Design review of a minibinder against Cryptococcus inosine triphosphate pyrophosphatase

The target is inosine triphosphate pyrophosphatase from Cryptococcus neoformans var. neoformans serotype D.

Target sequence: MTSFVFVTGNANKLREVKAILAAGDSGIEVTSQSVDVPELQGTTQEIAIAKCKVAAEKLGTACVTEDTALCFEALNGLPGPYIKDFLANIGHEGLNTLLNGFPTTRATALCTFAYSPGPGEEPILFEGRTEGNIVPARGSKVFGWDPIFQPLEGGGRTYAEMDGEEKNKISHRYRALEKLRAYLSEQAK

Starting binder, 85 residues: MSREEYEATLPYQLYLALKRNGDVANTPAGKELLRLLDEAFERGASYRELMKIVIKIAVAYPQDFIPILIEARADVLRELARRRQ

Folding the sequences together gives this model.
Amino acid sequence: MTSFVFVTGNANKLREVKAILAAGDSGIEVTSQSVDVPELQGTTQEIAIAKCKVAAEKLGTACVTEDTALCFEALNGLPGPYIKDFLANIGHEGLNTLLNGFPTTRATALCTFAYSPGPGEEPILFEGRTEGNIVPARGSKVFGWDPIFQPLEGGGRTYAEMDGEEKNKISHRYRALEKLRAYLSEQAK
Amino acid sequence: MSREEYEATLPYQLYLALKRNGDVANTPAGKELLRLLDEAFERGASYRELMKIVIKIAVAYPQDFIPILIEARADVLRELARRRQ
């Protein structure tokens, strides 16, 4: 039986992870726990590795951490991993305003899962990407920046306008999680 | 937050980039960001407050902010590579 602790304090992320794993008939058991990890700067990959190492040491067991970035092409990838700070400070309207005067609204949603088999082990990264555009907010504002991200594959809808099953077929988180799931399934053989 | 963690933060790295590179520091964004960060560091501002300052400048001067960010990111990546372990 494969199990891990998903290190998150975000109920929406946990819900999405559980829904994706349940739909895939994975047999993987997931619990969650919030762990205090320092704010880090670097590439999304470097942040993900460092965060996962700290979490595994604190928990003493196998764990998965998740890092989300929303990268605006016009801003050379900003907000990037700082999207949570930007959203908290300037909201959906402010995020759109950042792009005023630029020739593109293209953005990439990036999810990076880092899996540690346990303390002292080197984490393994699983990345998922969804391309889209930043648009004025539409749909439920419950899940972060979902209302302003219009994926190219969403038929003109923002993430917030898509039902969960449709979003989870094309989302950055789904794509990253499928790689993690495949890896864990192979290890269980 | 340890001193090492604090010095790796985006606000601190932007500050260092502004102190080292007059081309980015002498823009409207650079001048205002440097002034606000100098004042904030003097009063021992928290990471949260420093990020509010950075975001305010990014919103006010998005085009001028990009070169500052590029300079700071390059420095951070070089420092992280040197500090392996």

The target's site combines a hydrophobic patch (L75, L78, F86, I90, L98, F102) with more polar surface, including E39, Q41, E46, Y82 and D85. The binder meets it mainly through helices 5 and 6. Each variant is compared with its parent, the best design so far. All structures and outcomes are computed, not measured.

The first variant is T9L+Y47R+L80Q. Loop residue T9 grazes target Q41, Y47 in helix 5 touches target E39 and hydrogen-bonds to D85, and L80 in helix 6 rests on target E46. Predicted binding is worse than the parent's. L9 leans on target Q41, R47 forms a salt bridge with target D85, and Q80 hydrogen-bonds to target E46. These new pairings may not repay the contacts lost elsewhere.

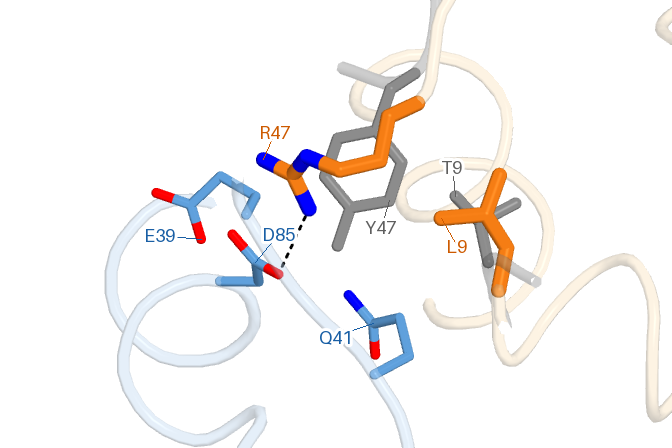
Y47R and T9L beside target E39, Q41 and D85, with old side chains gray, new ones orange and target residues blue. Dashes in these pictures mark polar contacts in a single prediction; the discussion ignores those that don't recur across predictions.

V59W+I66K replaces a helix 5 valine lying against target I90 and L98, and a helix 6 isoleucine against target L75 and F102. Carrying these swaps, the binder is severely impaired in predicted binding. It has no reliable placement, plausibly because the patch cannot accommodate the added bulk, the charge or both.

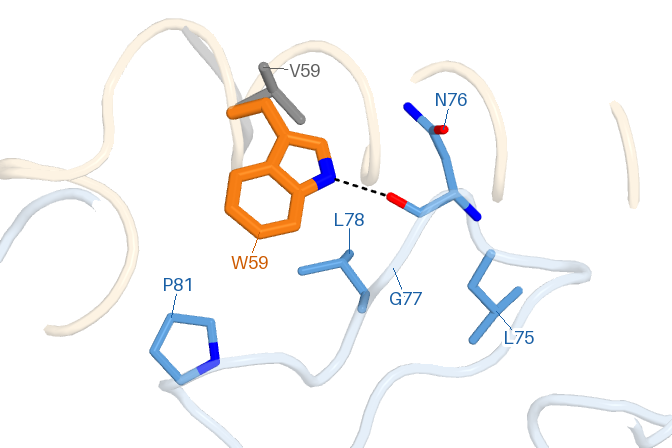
V59W, with the old binder laid onto the new pose, near target L75, N76, L78 and P81.

S2T+I53L changes a loop residue and a helix 5 residue, neither in steady contact with the target. The computed bottom line is probably poorer binding. Neither new residue engages the target. Binder A58 and V59 lose contact with target F86 and L98 respectively, so any cost seems indirect.

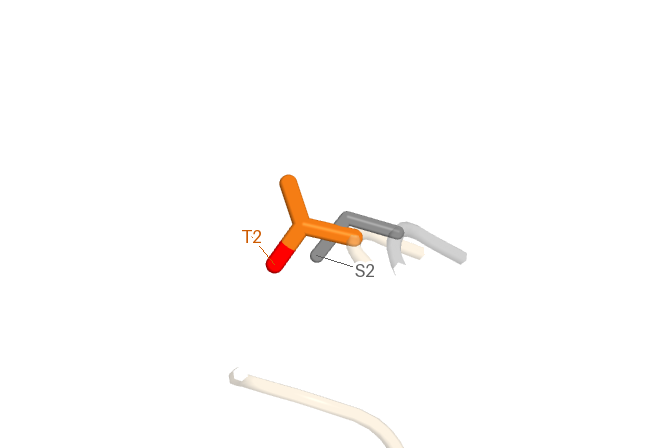
S2T, with no target residue near enough to draw.

P62Y+Q63V alters two helix 6 residues that both touch target F102. Under these swaps, predicted affinity goes up, and the variant becomes the parent. The pose shifts: Y62 lies against target L98 and N100 and hydrogen-bonds to the latter's backbone, while V63 has no steady partner. Binder Y47 moves its hydrogen bond from target D85 to Q41. The benefit could come from either swap or from the overall repositioning.

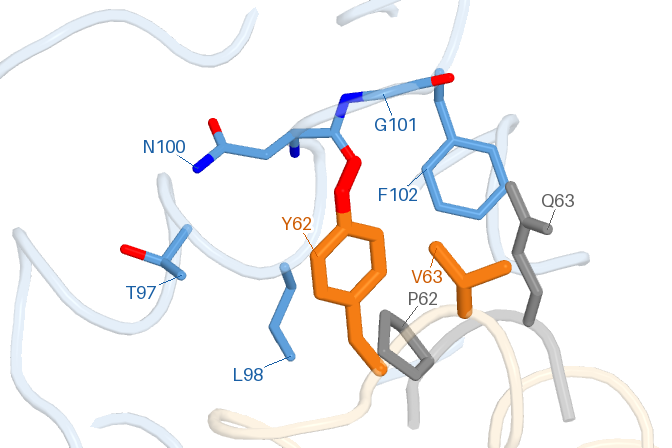
P62Y and Q63V beside target L98, N100 and F102.

In S2T+Y62P+V63L+L77D, binder S2 and V63 have no steady contacts, Y62 meets target L98 and N100, and L77 in helix 6 covers target G42 and T43. The model expects binding to fall sharply. No dependable pose emerges. Putting a carboxylate where leucine packed is a plausible cause, though it is not tested alone.

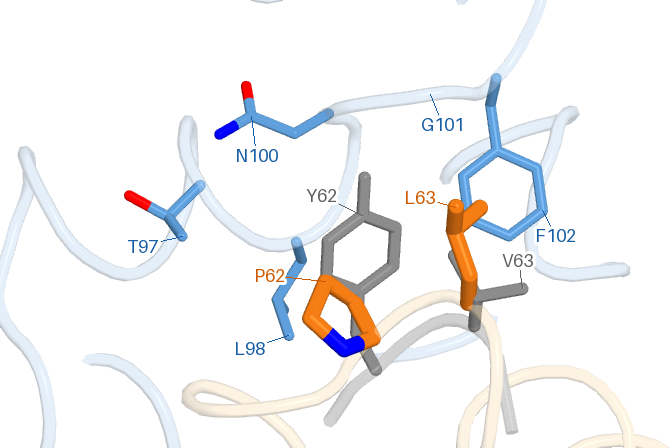
Y62P and V63L near target L98, N100, G101 and F102.

Y62E+R73Y replaces the same tyrosine along with a helix 6 arginine that touches target P81 and Y82 and hydrogen-bonds to Y82 and the G42 backbone. Modelled binding is far worse than the parent's. E62 only brushes target T97 and N100, while Y73 rests on target L78 and Y82 without the arginine's hydrogen bonds. Both losses may contribute.

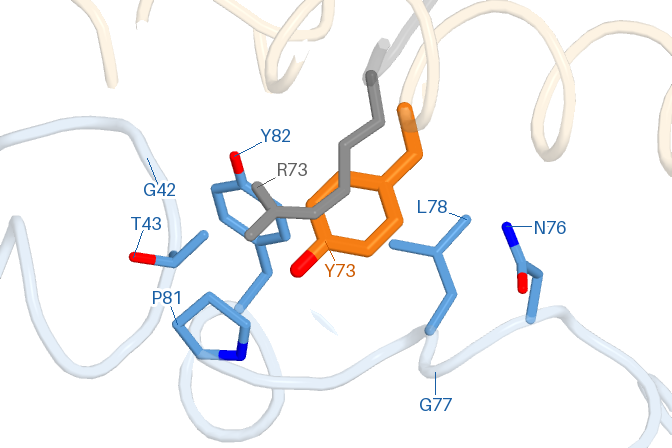
R73Y among target G42, L78, P81 and Y82.

A8V+Y62P+A72G+R78A takes the tyrosine away from target L98 and N100. Binder A8 in helix 1 grazes target Q41, while A72 and R78 in helix 6 lack steady contacts. With these swaps the binder is improved in predicted binding and becomes the parent. P62 still touches target L98, V8 still grazes target Q41, and G72 and A78 remain unengaged. Binder M1, V59 and V63 gain contacts with target E39, G94 and G101 respectively, suggesting a better overall fit that does not need the tyrosine.

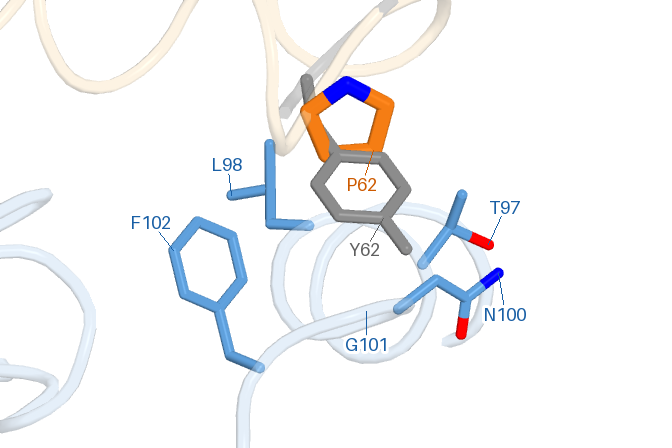
Y62P beside target T97, L98 and N100.

Y12W+V76L enlarges Y12 in helix 2, which has no steady partner, and V76 in helix 6, which skims target Q41. The predicted result is much poorer binding. W12 stays off the target and L76 only brushes target G42 and Y82. Binder M1, Y47 and R48 all lose hold of target E39, so the extra bulk may disturb how the helices sit.

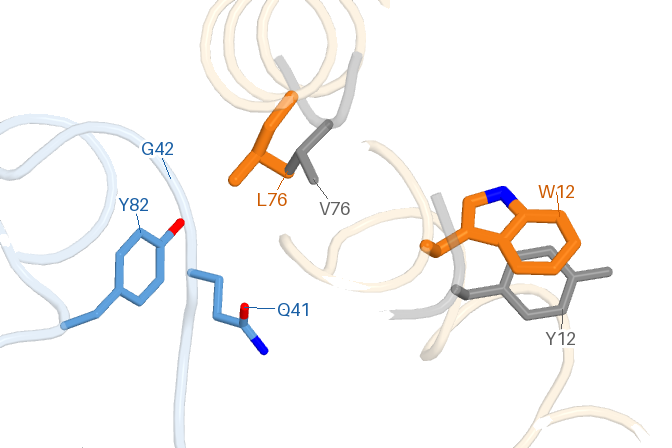
V76L and Y12W with target Q41, G42 and Y82.

In M1R+T9Y+I66L+I70S, loop residues M1 and T9 touch target E39 and Q41 respectively. In helix 6, I66 meets target L75 and F102, and I70 meets target L75 and N76. Computed affinity goes down steeply. R1 disengages, Y9 keeps target Q41, L66 adds target L98, and S70 hydrogen-bonds to target N76 and the L75 backbone. Those bonds may be a poor exchange for isoleucine's nonpolar surface.

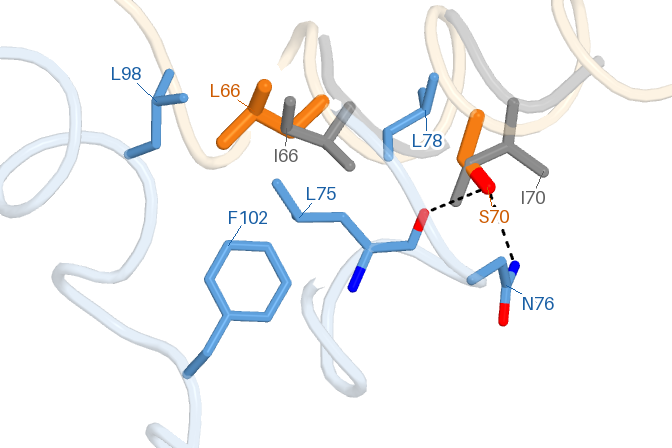
I66L and I70S against target L75, N76, L98 and F102.

R48K+I55K+A58I+P62Q centers on helix 5. R48 forms a salt bridge with target E39, I55 sits against target D85, F86 and I90, and A58 grazes target L98, on which binder P62 rests. The model expects a large fall in binding. The binder cannot be placed with confidence, perhaps because lysine at 55 brings charge to a largely nonpolar contact.

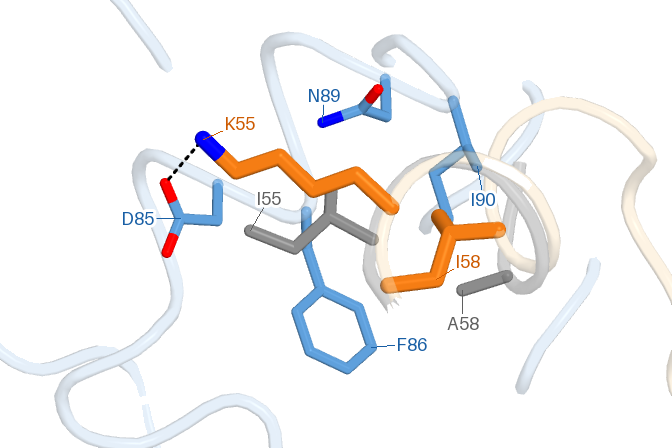
I55K and A58I, with the old binder laid onto the new pose, near target D85, F86, N89 and I90.

R48Y+I55R+L77I changes the same salt-bridging arginine and packed isoleucine, plus the leucine over target G42 and T43. Expected binding is far worse than the parent's. Again the pose is uncertain. This fits a dislike of charge at 55, but both variants also replace R48, so the causes cannot be separated.

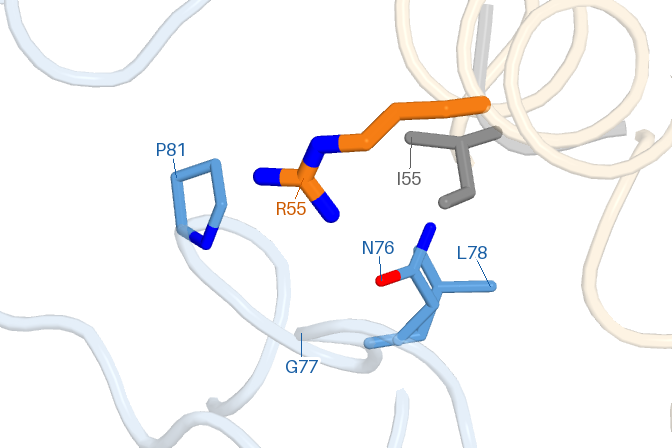
I55R, with the old binder laid onto the new pose, near target N76, L78 and P81.

In Y47R+K52T+V63W, Y47 touches target E39 and hydrogen-bonds to Q41, K52 in helix 5 rests on target N89, and V63 meets target G101 and F102. Carrying these swaps, the binder is greatly impaired in modelled binding. R47 forms salt bridges with target E39 and D85, and T52 hydrogen-bonds to target N89. However, W63 finds no steady contact and binder R48 loses its bridge. Tryptophan may be too large here, and the adjacent arginines may compete.

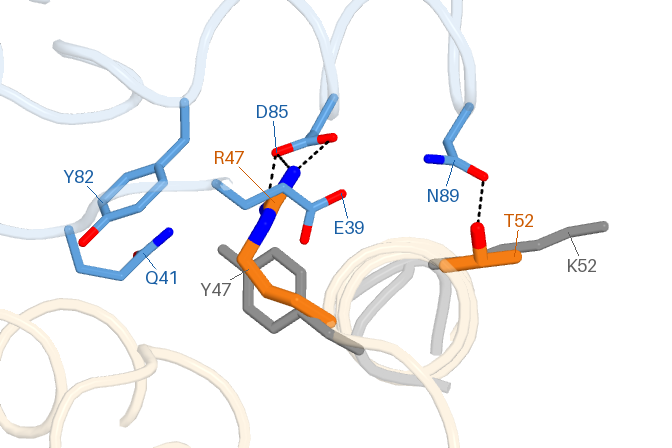
Y47R and K52T beside target E39, Q41, D85 and N89.

In V8T+L16R+V63L, V8 skims target Q41, L16 in helix 2 has no steady target contact, and V63 touches target G101 and F102. The bottom line is much poorer predicted binding. There is no trustworthy pose to explain this, though arginine at 16 might disrupt the binder's own packing.

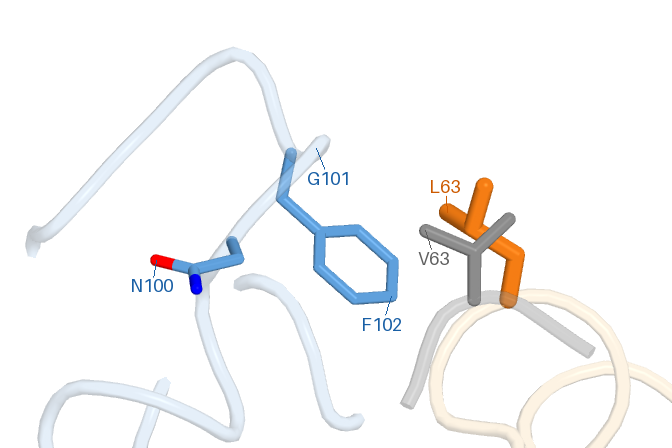
V63L near target N100, G101 and F102.

V59Q+I66W+R73N replaces the valine against target I90, G94, T97 and L98, the isoleucine against target L75 and F102, and the arginine hydrogen-bonded to target G42 and Y82. Predicted affinity goes down. W66 spreads across target L75, L78, F86, L98 and F102, but Q59 keeps only target I90 and N73 touches only target L78. Losses at 59 and 73 may outweigh whatever the larger ring offers.

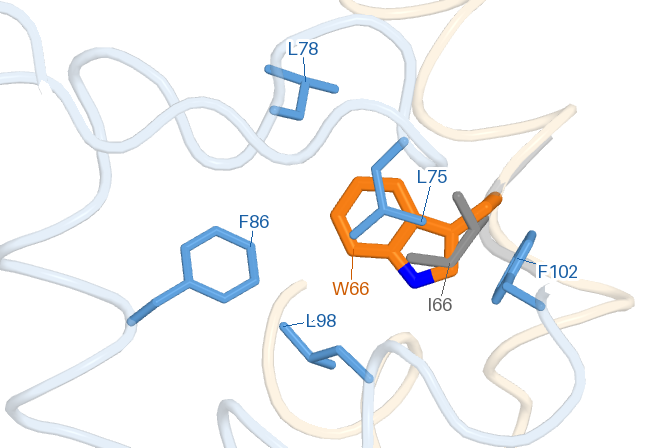
I66W among target L75, L78, F86, L98 and F102.

In L14A+D23G+V63L, L14 in helix 2 and D23 in helix 3 lack steady target contacts, while V63 lies against target G101 and F102. The model expects binding to rise, and the swaps are kept. L63 holds the same partners, A14 and G23 remain unengaged, and binder R73 gains target P81. Leucine may fit this edge better, but the contacts do not settle the cause. V63L also appears in two variants that fare far worse, so its companion swaps matter.

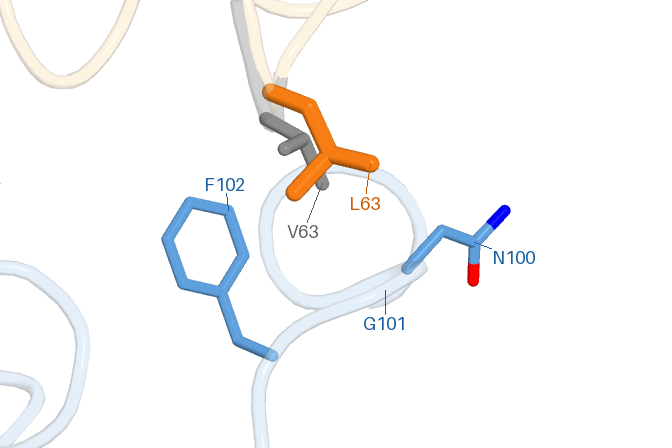
V63L beside target N100, G101 and F102.

This variant is the best overall, with far better predicted binding than the start. Its net swaps are A8V+L14A+D23G+Q63L+A72G+R78A.

Final sequence: MSREEYEVTLPYQAYLALKRNGGVANTPAGKELLRLLDEAFERGASYRELMKIVIKIAVAYPLDFIPILIEGRADVLAELARRRQ

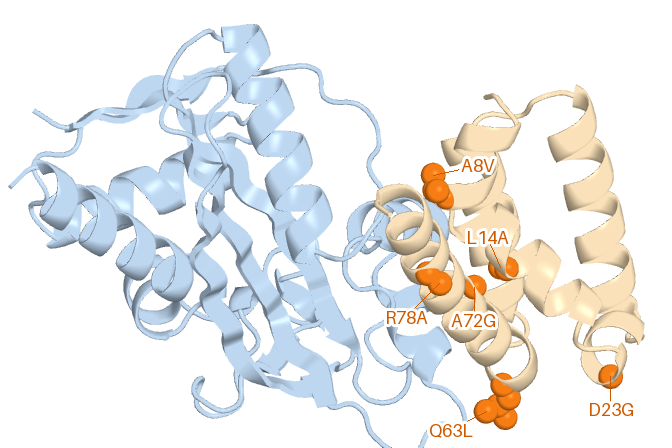
The whole final complex, with the target pale blue, the binder pale orange and side chains that differ from the start as orange spheres.

The predictions favor a binder that covers the target's hydrophobic patch with moderately sized nonpolar side chains. I55 and V59 cover the target from F86 to L98, P62 meets target L98, L63 and I66 share target F102, and I70 meets target L75. Around them, the favored design keeps Y47 hydrogen-bonded to target Q41, R73 against target P81 and Y82, and L77 over target G42 and T43. Binder R48 and R84 supply positive charge for target E39 and E46 respectively.

The predictions disfavor variants with charge at binder positions 16, 55, 66 or 77, polar residues at 59 or 70, tryptophan at 59 or 63, arginine at 47, or replacement of R48 or R73. Added hydrogen bonds and salt bridges do not reliably make up for lost packing. Smaller side chains at noncontacting positions 14, 23, 72 and 78 accompany predicted gains. Because every variant combines swaps, these preferences remain inferences about individual positions.